Fitting a minibinder to the isomerase domain of FKBP11

A loop phenylalanine offers its aromatic ring to a binder on the FKBP-type domain of human peptidyl-prolyl cis-trans isomerase FKBP11. This domain was the target for a 93-residue minibinder, which was altered by testing each variant against the running best. All structures and binding outcomes described here were predicted by computer, and none was measured.

Target sequence: GDTLHIHYTGSLVDGRIIDTSLTRDPLVIELGQKQVIPGLEQSLLDMCVGEKRRAIIPSHLAYGKRGFPPSVPADAVVQYDVELIALI

Starting binder sequence: QSNSLPLMTFNFKAKDGESVKVFLNVRIRKDEDGELYWHLQALLVLKDEDGNVLMQKQEDIKVPADDAELSDEARKKIEKAARKEVRKFLKQL

Co-folded model of the target and the binder:
Amino acid sequence: GDTLHIHYTGSLVDGRIIDTSLTRDPLVIELGQKQVIPGLEQSLLDMCVGEKRRAIIPSHLAYGKRGFPPSVPADAVVQYDVELIALI
Amino acid sequence: QSNSLPLMTFNFKAKDGESVKVFLNVRIRKDEDGELYWHLQALLVLKDEDGNVLMQKQEDIKVPADDAELSDEARKKIEKAARKEVRKFLKQL
């Protein structure tokens, strides 16, 4: 699969930030290697370089019933704002 | 090709058939004092027994470096640092 350089900010729908790359170098991932939650990967599959996208991800495609304590509660809908910096 | 190399991966067993796979993009850098270190862009991925992604977390890890060669010794230090981060990640769950 393609190698992507992305910037992202994950948040709860109320605006609390789960994680962000904006204070770091872009995250480097390879599509098809199961490196991120399914909803985020689905959003990345059709992005163009330079595109910014807001993905609203239901819990079953995100962190599910477990969540990710302390930042992501159980059954949370999450938002990922993503910018595709480079595609290789 | 700068963005895909060098890549290191490690797999760690977790409980109940789960596992953590760590993807490291490894770069040599200098700190503000001029000292070399390996900068690891770590992506920690919790997977169920079928390999489905349950969650992921990005971490930046710094490992002191003697030189810019990714030697077997350097790789062992990097793996040790990654294992420490995995243990912290699992304790959050």

In the starting model, the binder's Met55, Lys57, Phe89, Gln92 and Leu93 gathered around that ring, the target's Phe68. The binder's second, third and fourth strands lay across the target's Leu27, Val28 and the loop from Lys34 to Ile37.

The first variant put serine in place of Gln56, a fourth-strand residue that rested against the target's Val36 and Ile37 and hydrogen-bonded to the Ile37 backbone. Predicted affinity stayed about the same, and the mutation was not kept. Serine gave up those contacts but bonded to the backbone of the target's Gln35. The new bond, along with small shifts elsewhere, may have offset the loss.

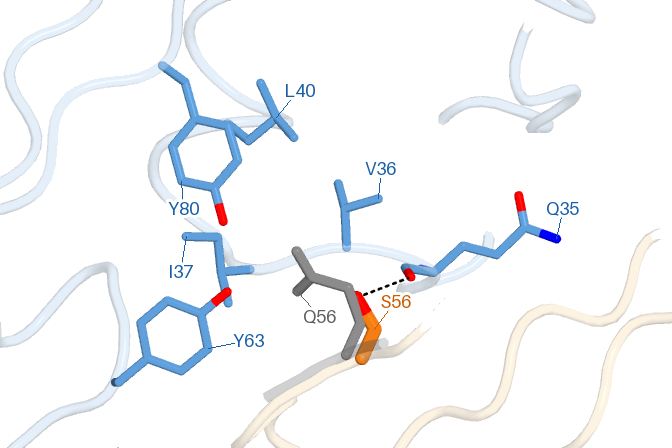
Serine in place of the binder's Gln56 near the target's Gln35, Val36 and Ile37, with the old side chain gray, the new one orange and target residues blue. Here and below, any dashes link polar atoms that lie close in one sampled model; the description keeps to bonds found in a majority of the models.

Next came threonine in place of Leu43, which reached from the third strand to the target's Leu27 and Gln35. The binder was predicted to hold on about as tightly as the running best, so leucine stayed. The shorter threonine only grazed both residues, suggesting that close packing here contributed little or was easily made up nearby.

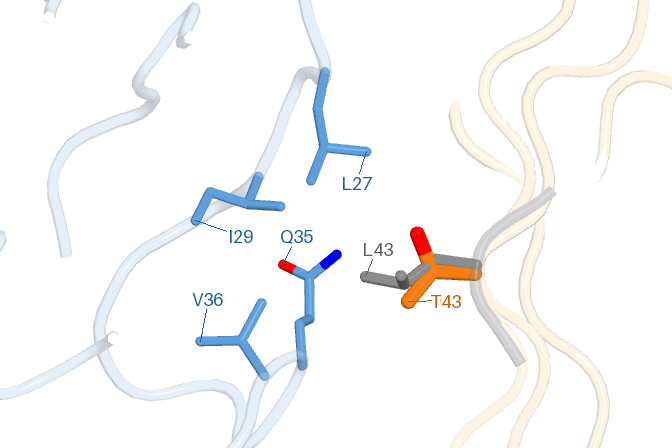
Threonine in place of the binder's Leu43, near the target's Leu27 and Gln35.

Isoleucine was then tried in place of Met55, a fourth-strand residue lying against the target's Tyr63, Arg66 and Phe68. The mutation slightly stabilized the modelled complex, and this variant became the running best. Isoleucine kept both aromatic partners and let go of Arg66. Side chains that branch close to the backbone suit strands and are less flexible than methionine, which may account for the small gain.

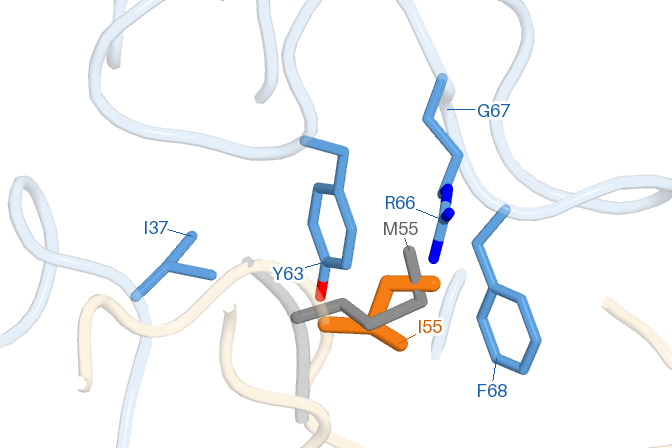
Isoleucine in place of the binder's Met55, near the target's Tyr63, Arg66 and Phe68.

Another variant combined threonine in place of Phe23, tryptophan in place of Asn52 and valine in place of Gln58. On the second strand, Phe23 leaned on the target's Gln35, while the loop residue Asn52 brushed its Lys34. Gln58, on the fourth strand, hydrogen-bonded to the target's Tyr8, bonded through its own backbone to Arg24, and lay against Arg24 and Leu27. Predicted affinity fell sharply, and the variant was discarded. The binder could not be placed reliably, so no new contacts could be read. Valine cannot supply a side-chain hydrogen bond to Tyr8, but any of the mutations could have contributed.

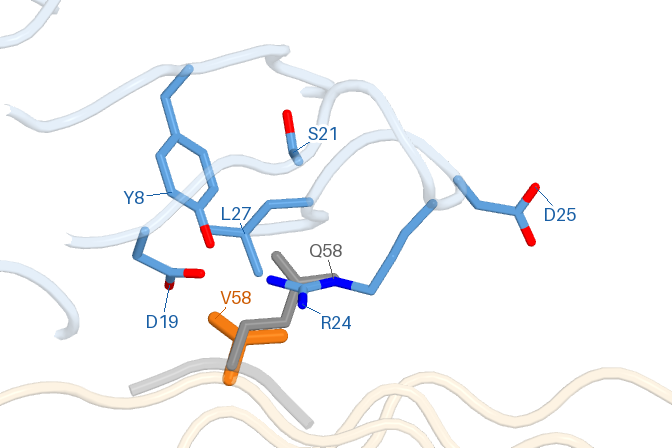
Valine in place of the binder's Gln58, near the target's Tyr8, Arg24 and Leu27.

Valine in place of Ile55 shortened the side chain that met the target's Tyr63 and Phe68. The binder was expected to grip about as tightly as the running best, and isoleucine was retained. Valine reached both rings, which fit the idea that a branched hydrophobic shape mattered more here than one extra carbon.

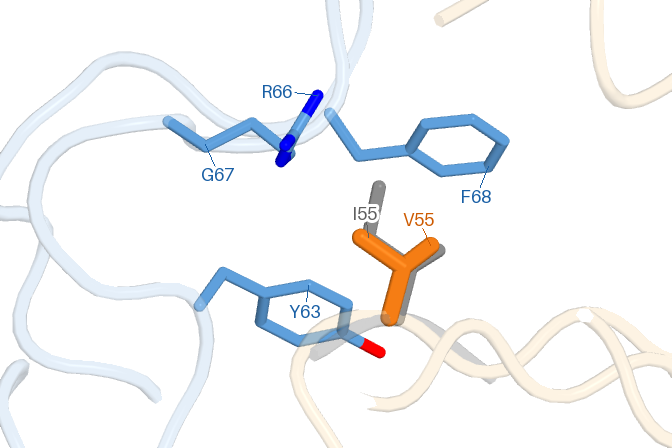
Valine in place of the binder's Ile55, near the target's Tyr63 and Phe68.

One position earlier, tryptophan went in place of Leu54, which made only glancing contact with the target's Ile37, Ala62, Tyr63 and Arg66. This greatly destabilized the predicted complex and was rejected. No dependable arrangement of the two proteins emerged. The bulky indole may have lacked room beside the target's loop, or it may have disturbed the binder's own fold.

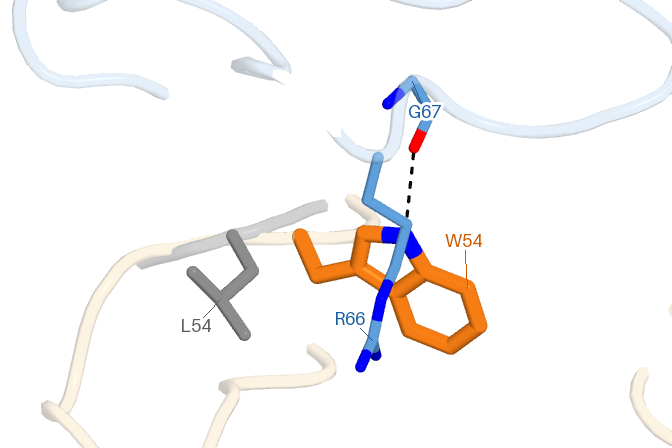
Tryptophan in place of the binder's Leu54, with the target's Arg66 and Gly67.

Tyrosine in place of Phe23 was then combined with alanine in place of both Ile55 and Gln56. The original residues touched, respectively, the target's Gln35, its Tyr63 and Phe68, and its Val36 and Ile37. Computed affinity dropped steeply, and the running best stood. The binder's position was too uncertain to interpret. Trimming neighboring side chains plausibly removed too much packing from the fourth strand, although the effect of the tyrosine could not be separated.

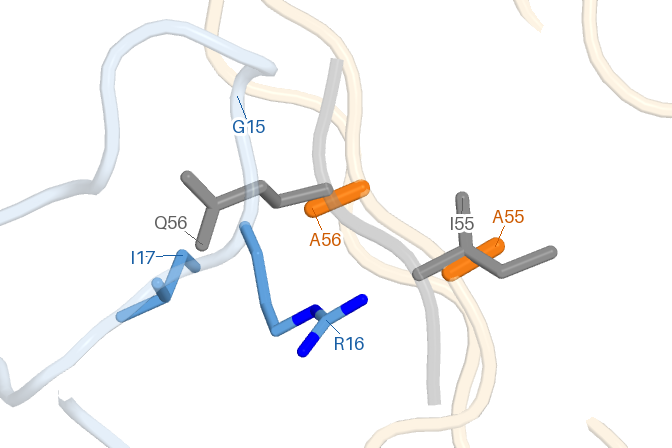
Alanine in place of the binder's Ile55 and Gln56, with the old binder laid onto the new pose and the target's Gly15, Arg16 and Ile17 drawn.

A further variant carried leucine in place of Gln1, glutamate in place of Asn52 and tryptophan in place of Phe89. Gln1 had no lasting partner, Asn52 skimmed the target's Lys34, and Phe89 reached from the binder's helix to the target's Phe68. The binder was predicted to hold on far more loosely than the running best, and none of the mutations was kept. Leu1 met the target's Ile88 and Glu52 formed a salt bridge with its Lys34, but the binder's Trp89 and Lys57 made no steady contact with Phe68. Disrupted packing around that ring was one possible cause, though no mutation was tested alone.

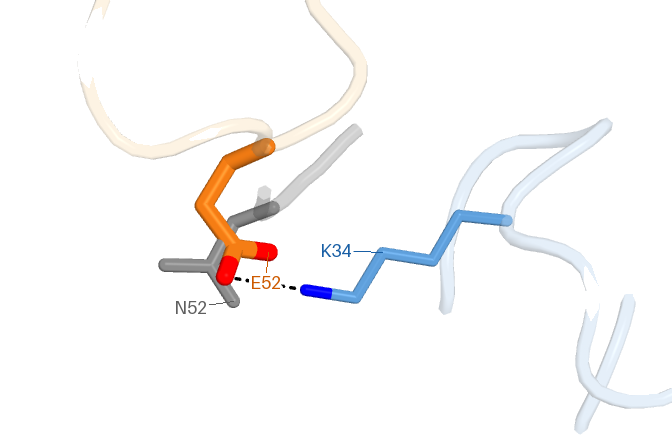
Glutamate in place of the binder's Asn52, with the target's Lys34.

Threonine in place of Phe23 was also tested alone, removing the ring that rested on the target's Gln35. It destabilized the modelled complex, so phenylalanine remained. Threonine still touched Gln35 and even hydrogen-bonded to it, but the binder's Asn25 lost its bond to the backbone of the target's Val28. The smaller residue may have let the second strand shift. This mutation could therefore explain part of the decline in the earlier combination that included it.

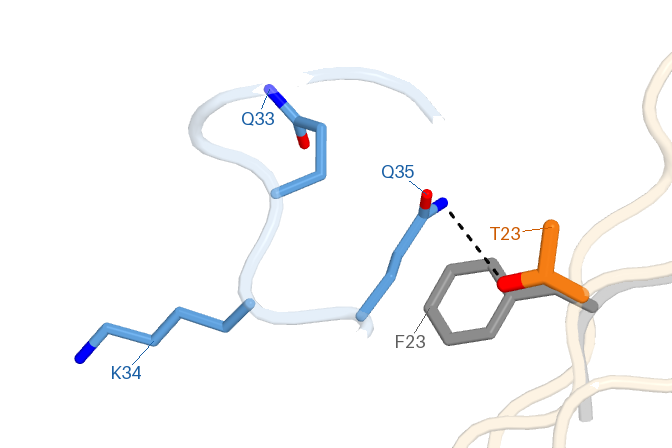
Threonine in place of the binder's Phe23, near the target's Gln33, Lys34 and Gln35.

On the third strand, leucine went in place of Lys47, which lay against the target's Lys34 and hydrogen-bonded to its backbone. Predicted affinity rose, and the variant became the running best, with Ile55 carried along. Leucine scarcely reached Lys34, so the contacts alone did not explain the gain. Removing a positive charge beside another lysine may have relieved repulsion.

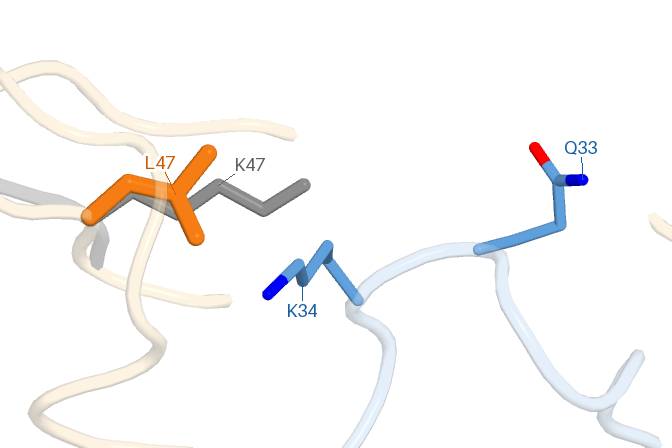
Leucine in place of the binder's Lys47, near the target's Gln33 and Lys34.

The next variant had glutamine in place of Glu18, asparagine in place of Arg29 and phenylalanine in place of Lys57. From the second strand, Glu18 and Arg29 formed salt bridges with the target's Arg66 and Asp25, respectively, while Lys57 on the fourth lay along its Phe68. Together the mutations severely destabilized the computed complex and were dropped. The model gave no trustworthy placement of the binder. Neutralizing the bridging residues was a plausible cause, but crowding by the new ring could not be excluded.

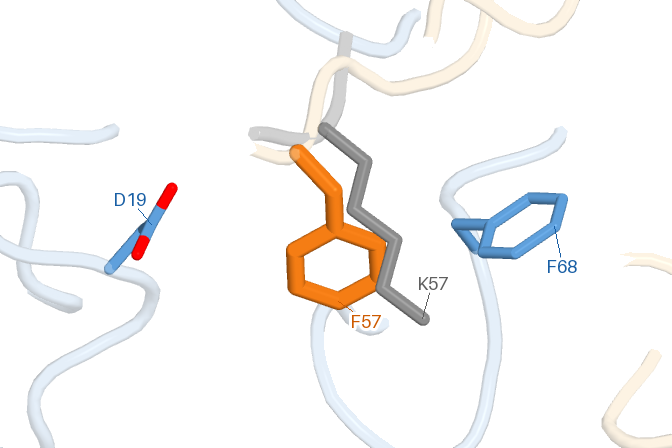
Phenylalanine in place of the binder's Lys57, with the target's Asp19 and Phe68.

Near the binder's amino terminus, valine went in place of Leu5, a loop residue that just reached the target's Val28. The predicted hold was about as tight as that of the running best, which was retained. Valine had no consistent contact with the target, implying that leucine's light touch had been worth little.

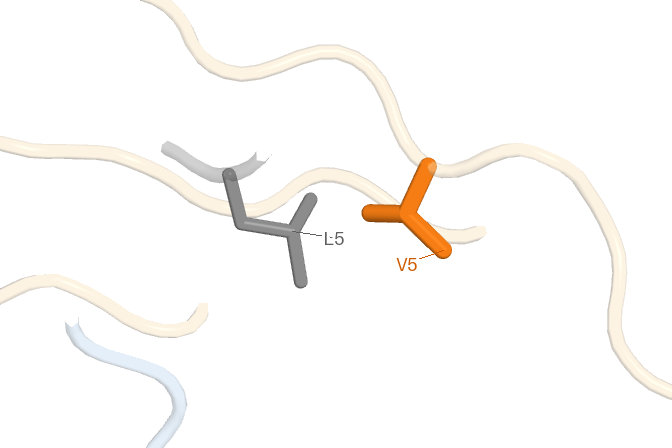
Valine in place of the binder's Leu5, with the old binder laid onto the new pose and no target residue close enough to draw.

Methionine in place of Leu5 was then tried with arginine in place of Lys21 and asparagine in place of Gln58. Leu5 grazed the target's Val28, Lys21 on the second strand had no regular partner, and Gln58 hydrogen-bonded to the target's Tyr8 while touching its Arg24 and Leu27. Predicted affinity went up, and all three mutations joined the running best. Methionine settled against Val28, whereas Arg21 found no steady partner. Asn58 kept the Tyr8 bond and Leu27 contact, and its backbone bonded to Arg24, as that of Gln58 had in earlier models. Longer reach at position 5 or a neater fit at 58 might have helped, but the credit belonged to the set.

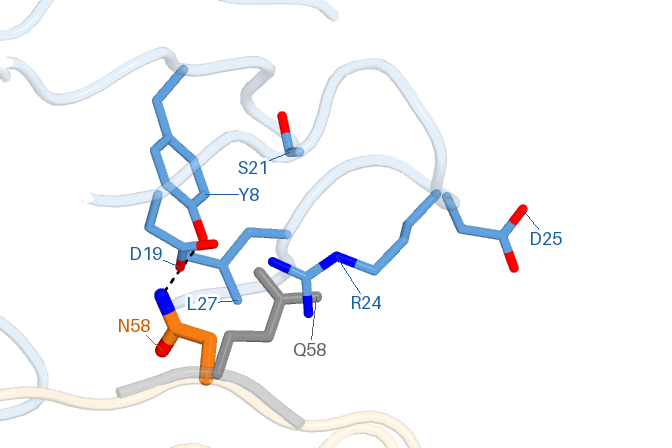
Asparagine in place of the binder's Gln58, near the target's Tyr8, Arg24 and Leu27.

Glutamine was put in place of Leu46, a third-strand residue resting against the target's Arg66. The binder was predicted to hold on much more loosely than the running best, and leucine stayed. Glutamine hydrogen-bonded to Arg66, while the binder's Lys57 lost touch with the target's Phe68. That loss had been tolerated in the Ser56 variant, so it was an incomplete explanation. Perhaps the new bond could not repay the cost of putting a polar amide where leucine had packed.

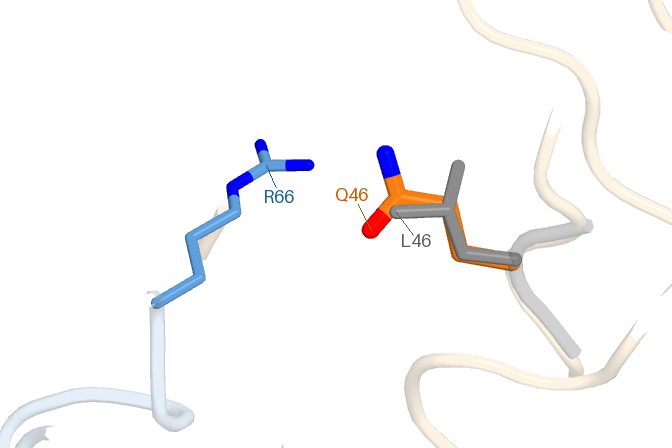
Glutamine in place of the binder's Leu46, with the target's Arg66.

The best design overall carried Met5, Arg21, Leu47, Ile55 and Asn58. It was predicted to bind far better than the starting design, and its interface was modelled with confidence.

Final binder sequence: QSNSMPLMTFNFKAKDGESVRVFLNVRIRKDEDGELYWHLQALLVLLDEDGNVLIQKNEDIKVPADDAELSDEARKKIEKAARKEVRKFLKQL

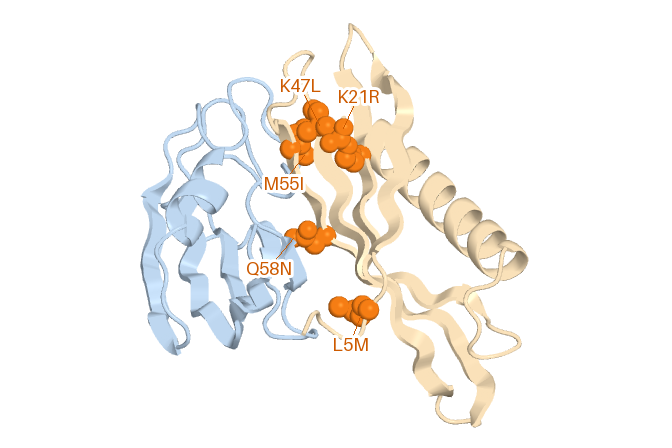
The whole final complex, with the target pale blue, the binder pale orange and side chains that differ from the start shown as orange spheres.

The predictions favored nonpolar packing around the target's Tyr63 and Phe68, with isoleucine or valine at binder position 55 and with Lys57, Phe89, Gln92 and Leu93 surrounding Phe68. They also favored phenylalanine over threonine at binder position 23, leucine at 46 and 54, and leucine over lysine at 47, beside the target's Lys34. In the best model, the binder's amides at 25, 41, 56 and 58 hydrogen-bonded to the target's backbone or Tyr8, and its Met5 covered the target's Val28. Opposite charges paired the binder's Glu18 with the target's Arg66, and its Arg27 and Arg29 with the target's Asp25.

Binder positions 43 and 56 each tolerated a smaller polar residue. The predictions argued against tryptophan at 54 and glutamine at 46 and, less certainly because the mutations came in groups, against removing the salt bridges, enlarging Phe89, placing valine at 58 or trimming both 55 and 56 to alanine.